User: The target is the gamma subunit of dissimilatory-type sulfite reductase, and the binder is a 76-residue minibinder.

Target sequence: MAVVEFQGSSFEVDEDGFLQKFEDWTPLWVDFVKESEGIKEISEDHQKVIDFLQDYYKKNGIAPMVRILSKVTGFKLKQIYELFPSGPGKGACKMAGLPKPTGCV

Starting binder sequence: QSKEQLIDILAMFLEFLNSQFHDGSAKRMKEEIFEVLDNEEKYSKKQVRKAVRKARRFIKRKMAERGEPATFVEQQ

Modelled complex:
Amino acid sequence: MAVVEFQGSSFEVDEDGFLQKFEDWTPLWVDFVKESEGIKEISEDHQKVIDFLQDYYKKNGIAPMVRILSKVTGFKLKQIYELFPSGPGKGACKMAGLPKPTGCV
Amino acid sequence: QSKEQLIDILAMFLEFLNSQFHDGSAKRMKEEIFEVLDNEEKYSKKQVRKAVRKARRFIKRKMAERGEPATFVEQQ
């Protein structure tokens, strides 16, 4: 467990840099992950993905499979990788404050 | 295994490839996987299973070249 300091806030993270507690998430976390991922700006499309992921997680207690993410948002998987270069798990789920996906090593 | 389950496995392999191989060595494999995942209605269950097997063999080979175990893909 480690602590990230960003713009006057502290975030507890796991060894892969995922937020330890979803309830600690704030919009500032998005800015932190954006900077670490080299994303220039958070577009409406980025936010649509983040909002869906958080809503799904709040309802189901787990992250959606990428197929569900793609189908419901209407983004092709290739478009999701363009928005989040590290992909739906290490990129989008991380930015949304979700835990590391269980199907990933 | 259903076609949906195979698609989910293939998506997990893509994310693994994306996280582990940045240098273009997996570019063609990733493009093949993207084609299937973004156009799944074009492919039969049998074709998706073949894509899963091809991706698994690719990952196993690349991990062996690194001297690393392929535990993740062997469990899928």

What is the site like?

Reply: It combines a hydrophobic patch around target L77 and Y81 with basic residues such as R67, K76 and K78, the stretch from P85 to K90, and the tail ending in C104 and V105. The binder meets it mainly with helices 1 and 2. All structures and binding effects here are model predictions, so experiments might show something different.

User: Each mutation is made on the best design so far, the baseline. Trial 1 is D38->N in helix 2. Binder D38 touches target K76 and L77 and hydrogen-bonds to the backbone of L77 and K78. Is the variant tighter or looser?

Reply: Far looser, by prediction, and the binder has no reliable placement. Those target residues begin a helix, where exposed backbone NH groups probably favor a charged carboxylate over a neutral amide.

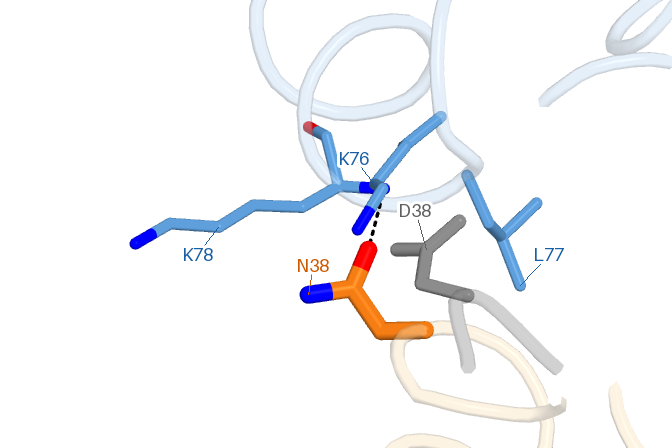
D38->N beside target K76, L77 and K78, with the old side chain gray, the new one orange and target residues blue. These views use one predicted model apiece and draw its polar contacts as dashes; the text goes by what most predictions agree on, which may be fewer bonds.

User: Trial 2 is K60->R in binder helix 3, where the lysine has no lasting contact with the target. Does it improve complementarity?

Reply: No, predicted binding is about the same. Arginine doesn't engage the target either, which likely explains it, although binder S19 loses its contact with target K90. The baseline keeps K60.

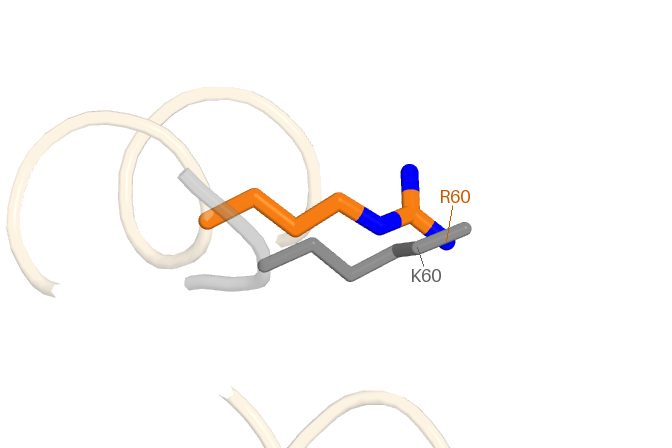
K60->R, with no target residue near enough to draw.

User: Trial 3 is F72->Y in helix 4. Binder F72 rests against target C104 and V105. Is it an upgrade?

Reply: Yes, a large predicted upgrade, and Y72 enters the baseline. Tyrosine rests against V105 alone, so the contacts don't explain the gain. Its hydroxyl may suit a partly exposed position.

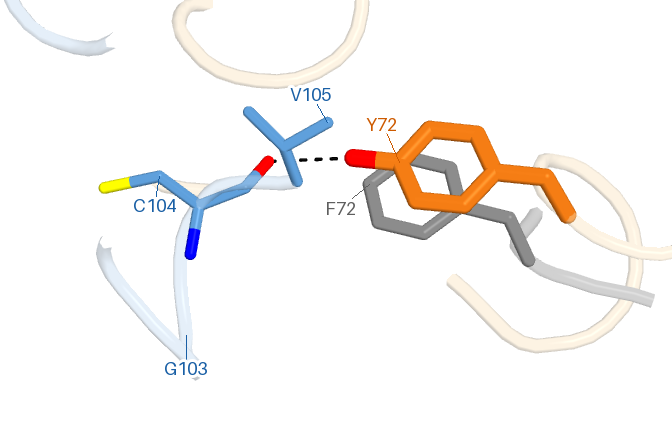
F72->Y beside target G103, C104 and V105.

User: Trial 4 is F34->L in helix 2. The binder's ring lies against target L77, K78 and Y81. Tighter or looser than the new baseline?

Reply: Much looser, as modelled. Leucine reaches the same residues, but binder A11 loses target V66, binder L14 loses target L77, and binder E15 loses its backbone hydrogen bond with target Y81. A new salt bridge from binder D8 to target R67 and a hydrogen bond from binder N18 to Y81 don't compensate. The smaller, nonplanar side chain may seat the helices differently.

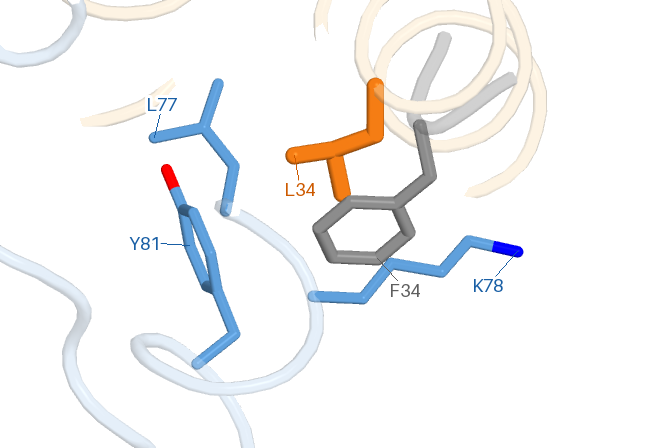
F34->L with target L77, K78 and Y81.

User: Trial 5 repeats K60->R, now alongside Y72. The lysine still has no persistent target partner. Does the fit improve?

Reply: No, computed binding is essentially unchanged. Arginine again finds no partner, suggesting that this position lies outside the interface. K60 stays.

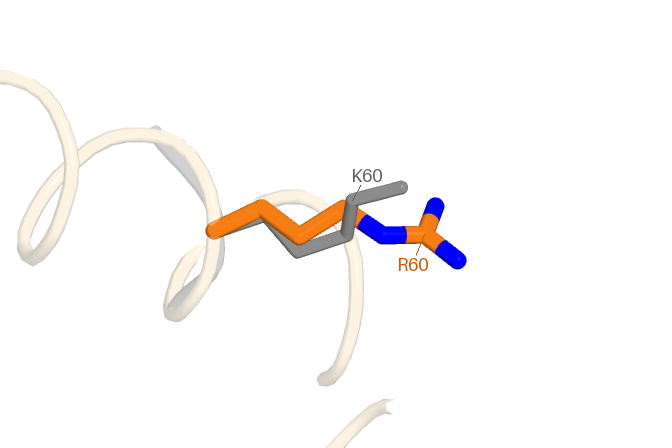
K60->R, with no target residue within drawing range.

User: Trial 6 is L14->I in helix 1. Binder L14 nestles against target L77 and Y81. Is that an upgrade?

Reply: No, a large predicted downgrade. Isoleucine only grazes those residues. Binder A11 leaves target V66, and binder E15 loses hydrogen bonds with target Y81 and G89, though the salt bridge from binder D8 to target R67 appears. Branching next to the backbone probably gives the wrong shape to fill this spot.

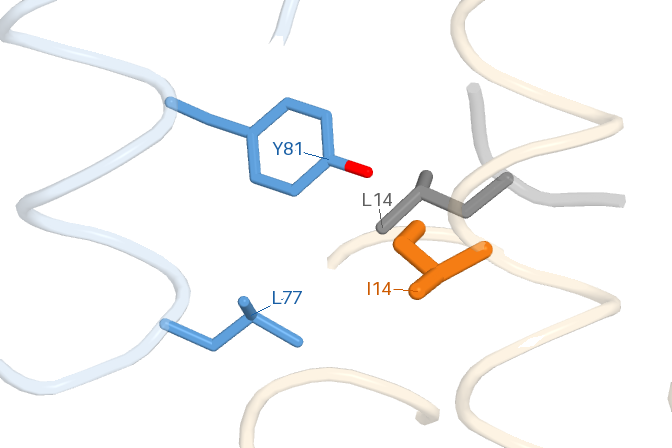
L14->I beside target L77 and Y81.

User: Trial 7 is E15->S in helix 1. Binder E15 lies along target G87 and P88, hydrogen-bonds to the backbone of G89 and K90, and has that backbone bond with Y81. Tighter or looser?

Reply: Looser, in the prediction. Serine merely brushes target Y81 and V105, and binder A11 loses target V66. It is probably too short to reach the backbone groups that hold glutamate's carboxylate.

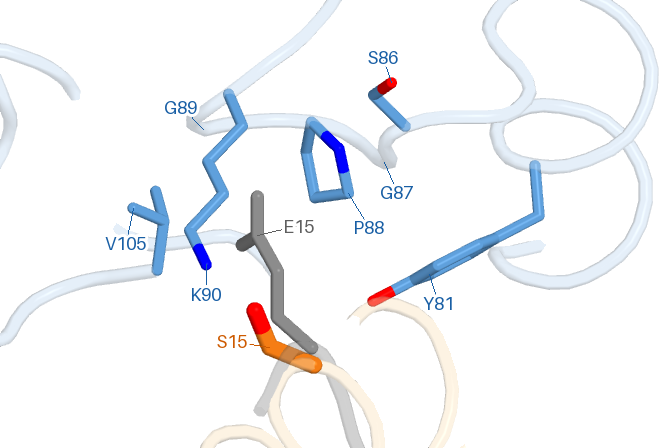
E15->S with target Y81, S86 through K90, and V105.

User: Trial 8 is Y72->E, replacing the binder ring that touches target V105. Does it improve complementarity?

Reply: No, predicted binding worsens. Glutamate keeps no steady hold on the target, plausibly because it lacks a broad face to lay against valine.

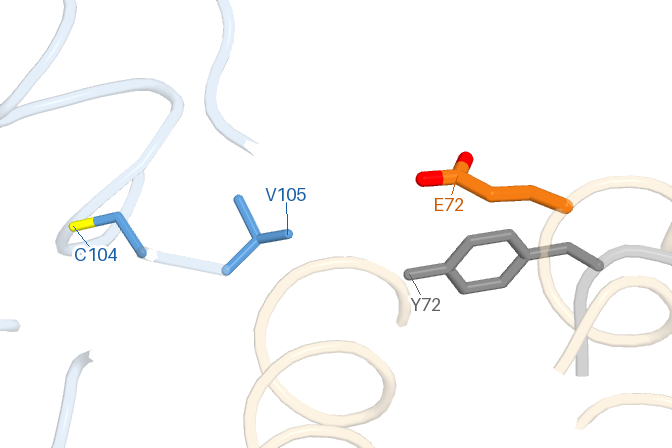
Y72->E near target C104 and V105.

User: Trial 9 is F34->Y, back at the binder ring against target L77, K78 and Y81. An upgrade?

Reply: No, a steep computed downgrade, with no dependable bound arrangement. The added hydroxyl may crowd the patch or be buried without a hydrogen-bond partner. The same substitution helps at binder position 72, so the surroundings matter.

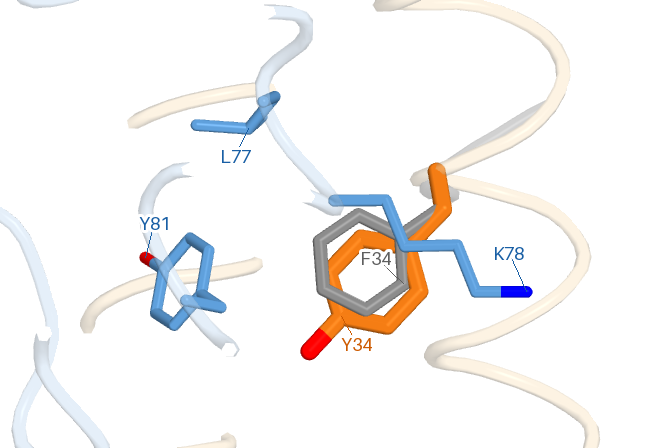
F34->Y beside target L77, K78 and Y81.

User: Trial 10 is F34->Q, at that same patch. Is this variant tighter or looser?

Reply: It is expected to be far looser, and how it would dock is uncertain. Taken with leucine and tyrosine, glutamine suggests that this spot needs a flat, wholly nonpolar ring.

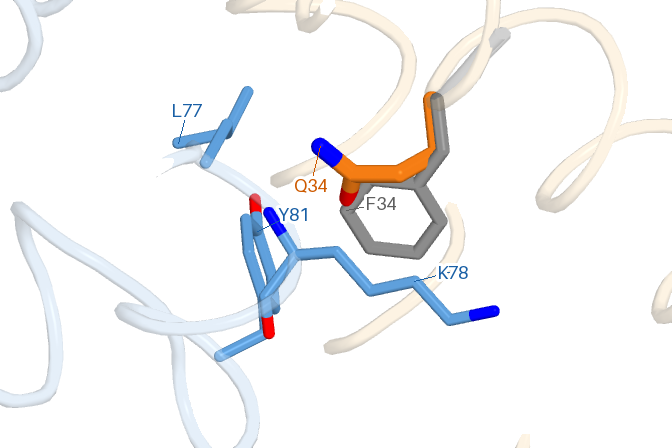
F34->Q laid onto the baseline's pose, with target L77, K78 and Y81.

User: Trial 11 is D38->A. Binder D38 sits against target K76 and bonds to the backbone of L77 and K78. Does alanine improve the fit?

Reply: No, modelled binding worsens sharply, and no trustworthy complex emerges. Alanine suits a helix, but its side chain cannot accept hydrogen bonds, which likely matters more here.

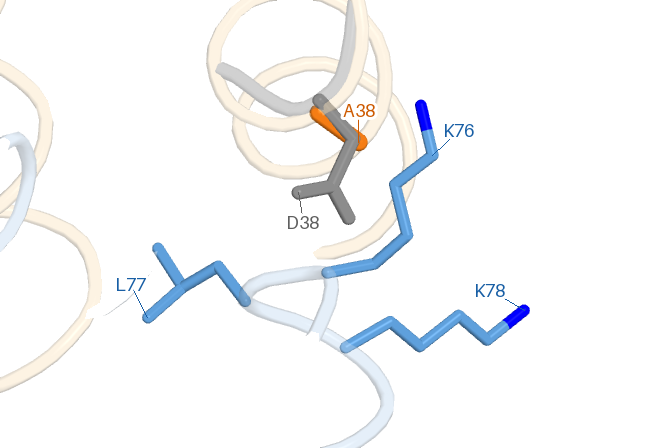
D38->A laid onto the baseline's pose, with target K76, L77 and K78.

User: Trial 12 is L14->F, where the binder's leucine meets target L77 and Y81. Is it an upgrade?

Reply: No, a major predicted downgrade that leaves the binder's position unresolved. The ring may be too bulky. Since isoleucine also fares badly, shape seems to count for more than hydrophobicity alone.

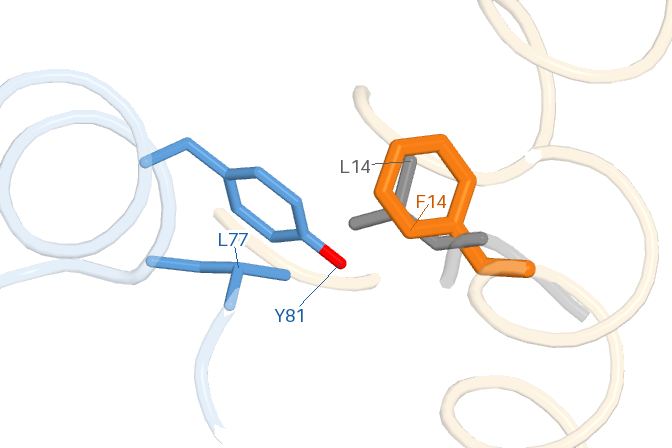
L14->F with target L77 and Y81.

User: Trial 13 is D8->W in helix 1. Binder D8 leans on target M65. Tighter or looser?

Reply: Far looser, as computed, with no convincing docked structure. Tryptophan may not fit beside M65, and it removes a negative charge near target R67. This trial can't separate the two effects.

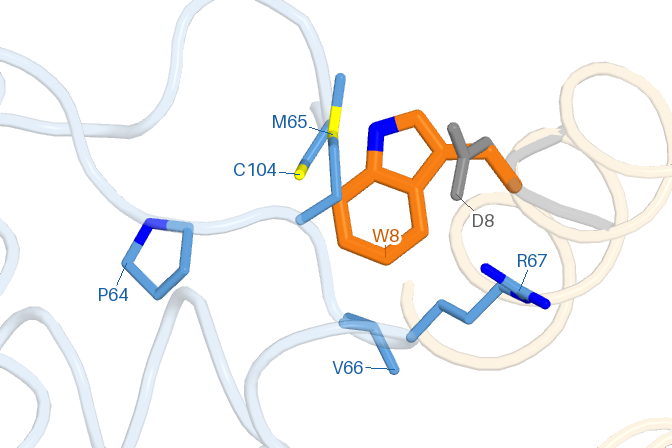
D8->W laid onto the baseline's pose, with target P64 through R67 and C104.

User: Trial 14 is D38->F, replacing the binder aspartate that meets target K76, L77 and K78. Does complementarity improve?

Reply: No, predicted binding is much worse, and the binder can't be placed with any certainty. An amide, a methyl group and a ring all fall far short here, which points to a need for the carboxylate.

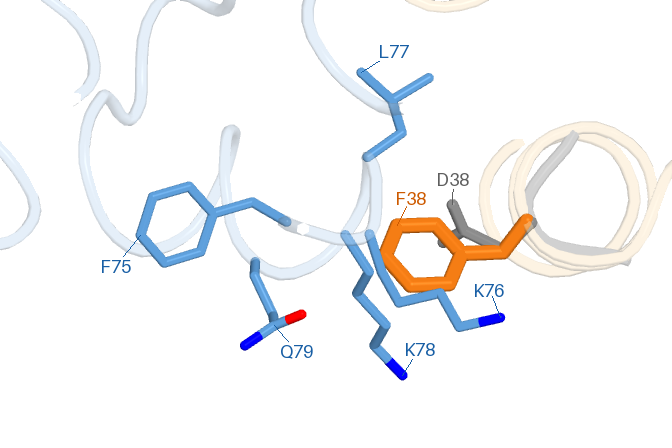
D38->F laid onto the baseline's pose, with target F75 through Q79.

User: Trial 15 is Y72->L, at the binder's contact with target V105. Is that an upgrade?

Reply: No, a large downgrade in the prediction. Leucine hardly reaches V105, binder A11 loses target V66, and binder E15 slips off target P88. Both leucine and phenylalanine trail tyrosine by more than glutamate does, so a polar tip may matter as well as the ring.

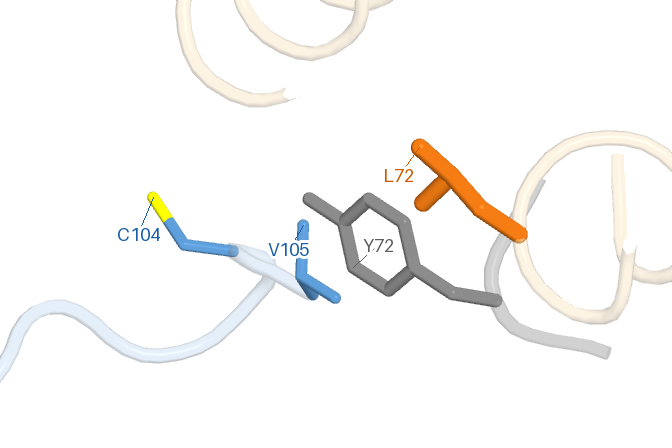
Y72->L near target C104 and V105.

User: Trial 16 is I7->L in helix 1. Binder I7 only skims target R67. Tighter or looser?

Reply: Tighter, by prediction, so L7 joins Y72 in the baseline. Leucine settles against R67, which also gains a contact with binder A11 and a salt bridge with binder D8. Binder E40 pairs with target K71. In exchange, A11 leaves target V66, and binder E15 loses its bond to the backbone of target K90. Leucine probably supports the nonpolar stem of R67, positioning its charged end.

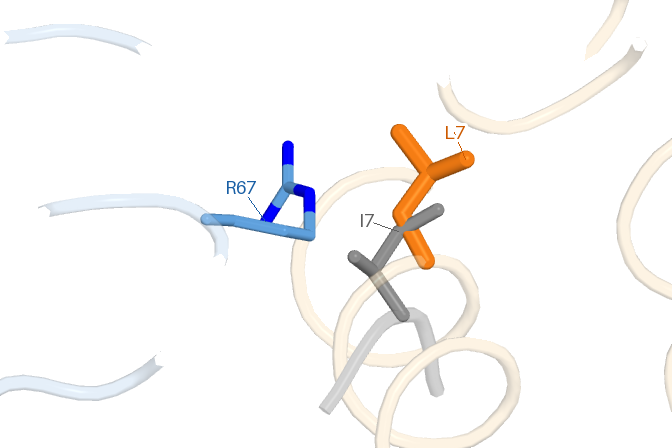
I7->L beside target R67.

User: Trial 17 is L7->F, changing the binder leucine that now lies against target R67. Does it improve complementarity?

Reply: No, computed binding is about the same, and L7 stays. Phenylalanine also lies against R67. Both branch farther from the backbone than isoleucine, which may let either reach the arginine.

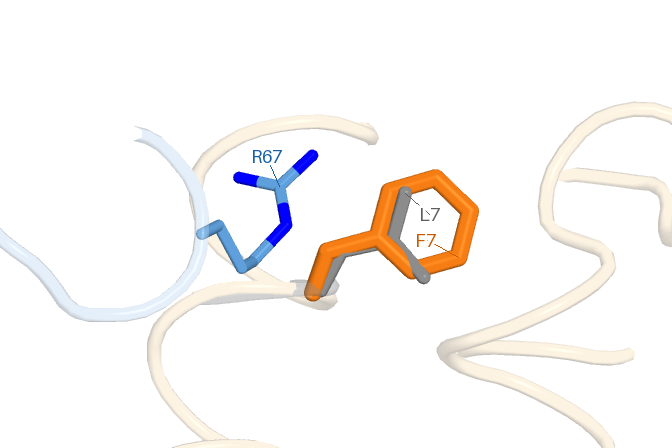
L7->F beside target R67.

User: Which design is best overall?

Reply: The one carrying F72->Y and I7->L. It is predicted to bind far better than the start, and its interface is modelled with confidence.

Final binder sequence: QSKEQLLDILAMFLEFLNSQFHDGSAKRMKEEIFEVLDNEEKYSKKQVRKAVRKARRFIKRKMAERGEPATYVEQQ

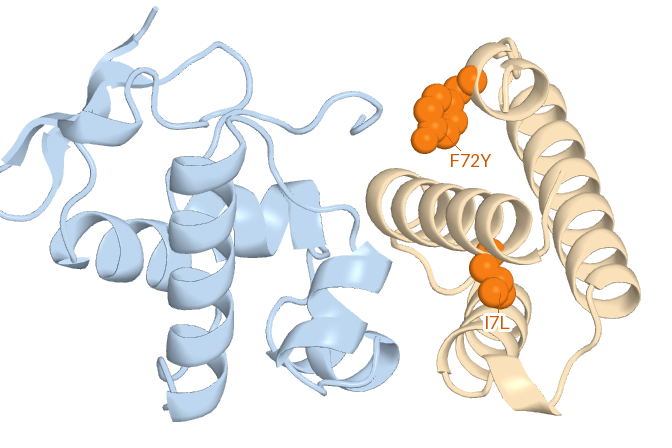
The whole final complex, with the target pale blue, the binder pale orange and side chains that differ from the start as orange spheres.

User: What does this target want from a binder?

Reply: The predictions favor closely fitted nonpolar side chains at the target's L77 and Y81 patch: phenylalanine at binder position 34 and leucine at 14. They also favor carboxylates facing the target's backbone, with binder D38 at target L77 and K78, and binder E15 at target G89.

Around target R67, they favor leucine or phenylalanine at binder position 7, with binder E4, D8 and E40 supplying salt bridges, though E4 and E40 are untested by mutation. Tyrosine is the best residue tried at binder position 72, but it has no steady target contact in the final complex, so its role is uncertain. Lysine and arginine do about equally well at binder position 60.

The predictions argue against replacing the binder's D38 with a neutral residue, shortening E15 to serine, putting tryptophan at 8, reshaping L14, or making F34 smaller or more polar. At 14, 34 and 38, even conservative mutations carry a large predicted cost.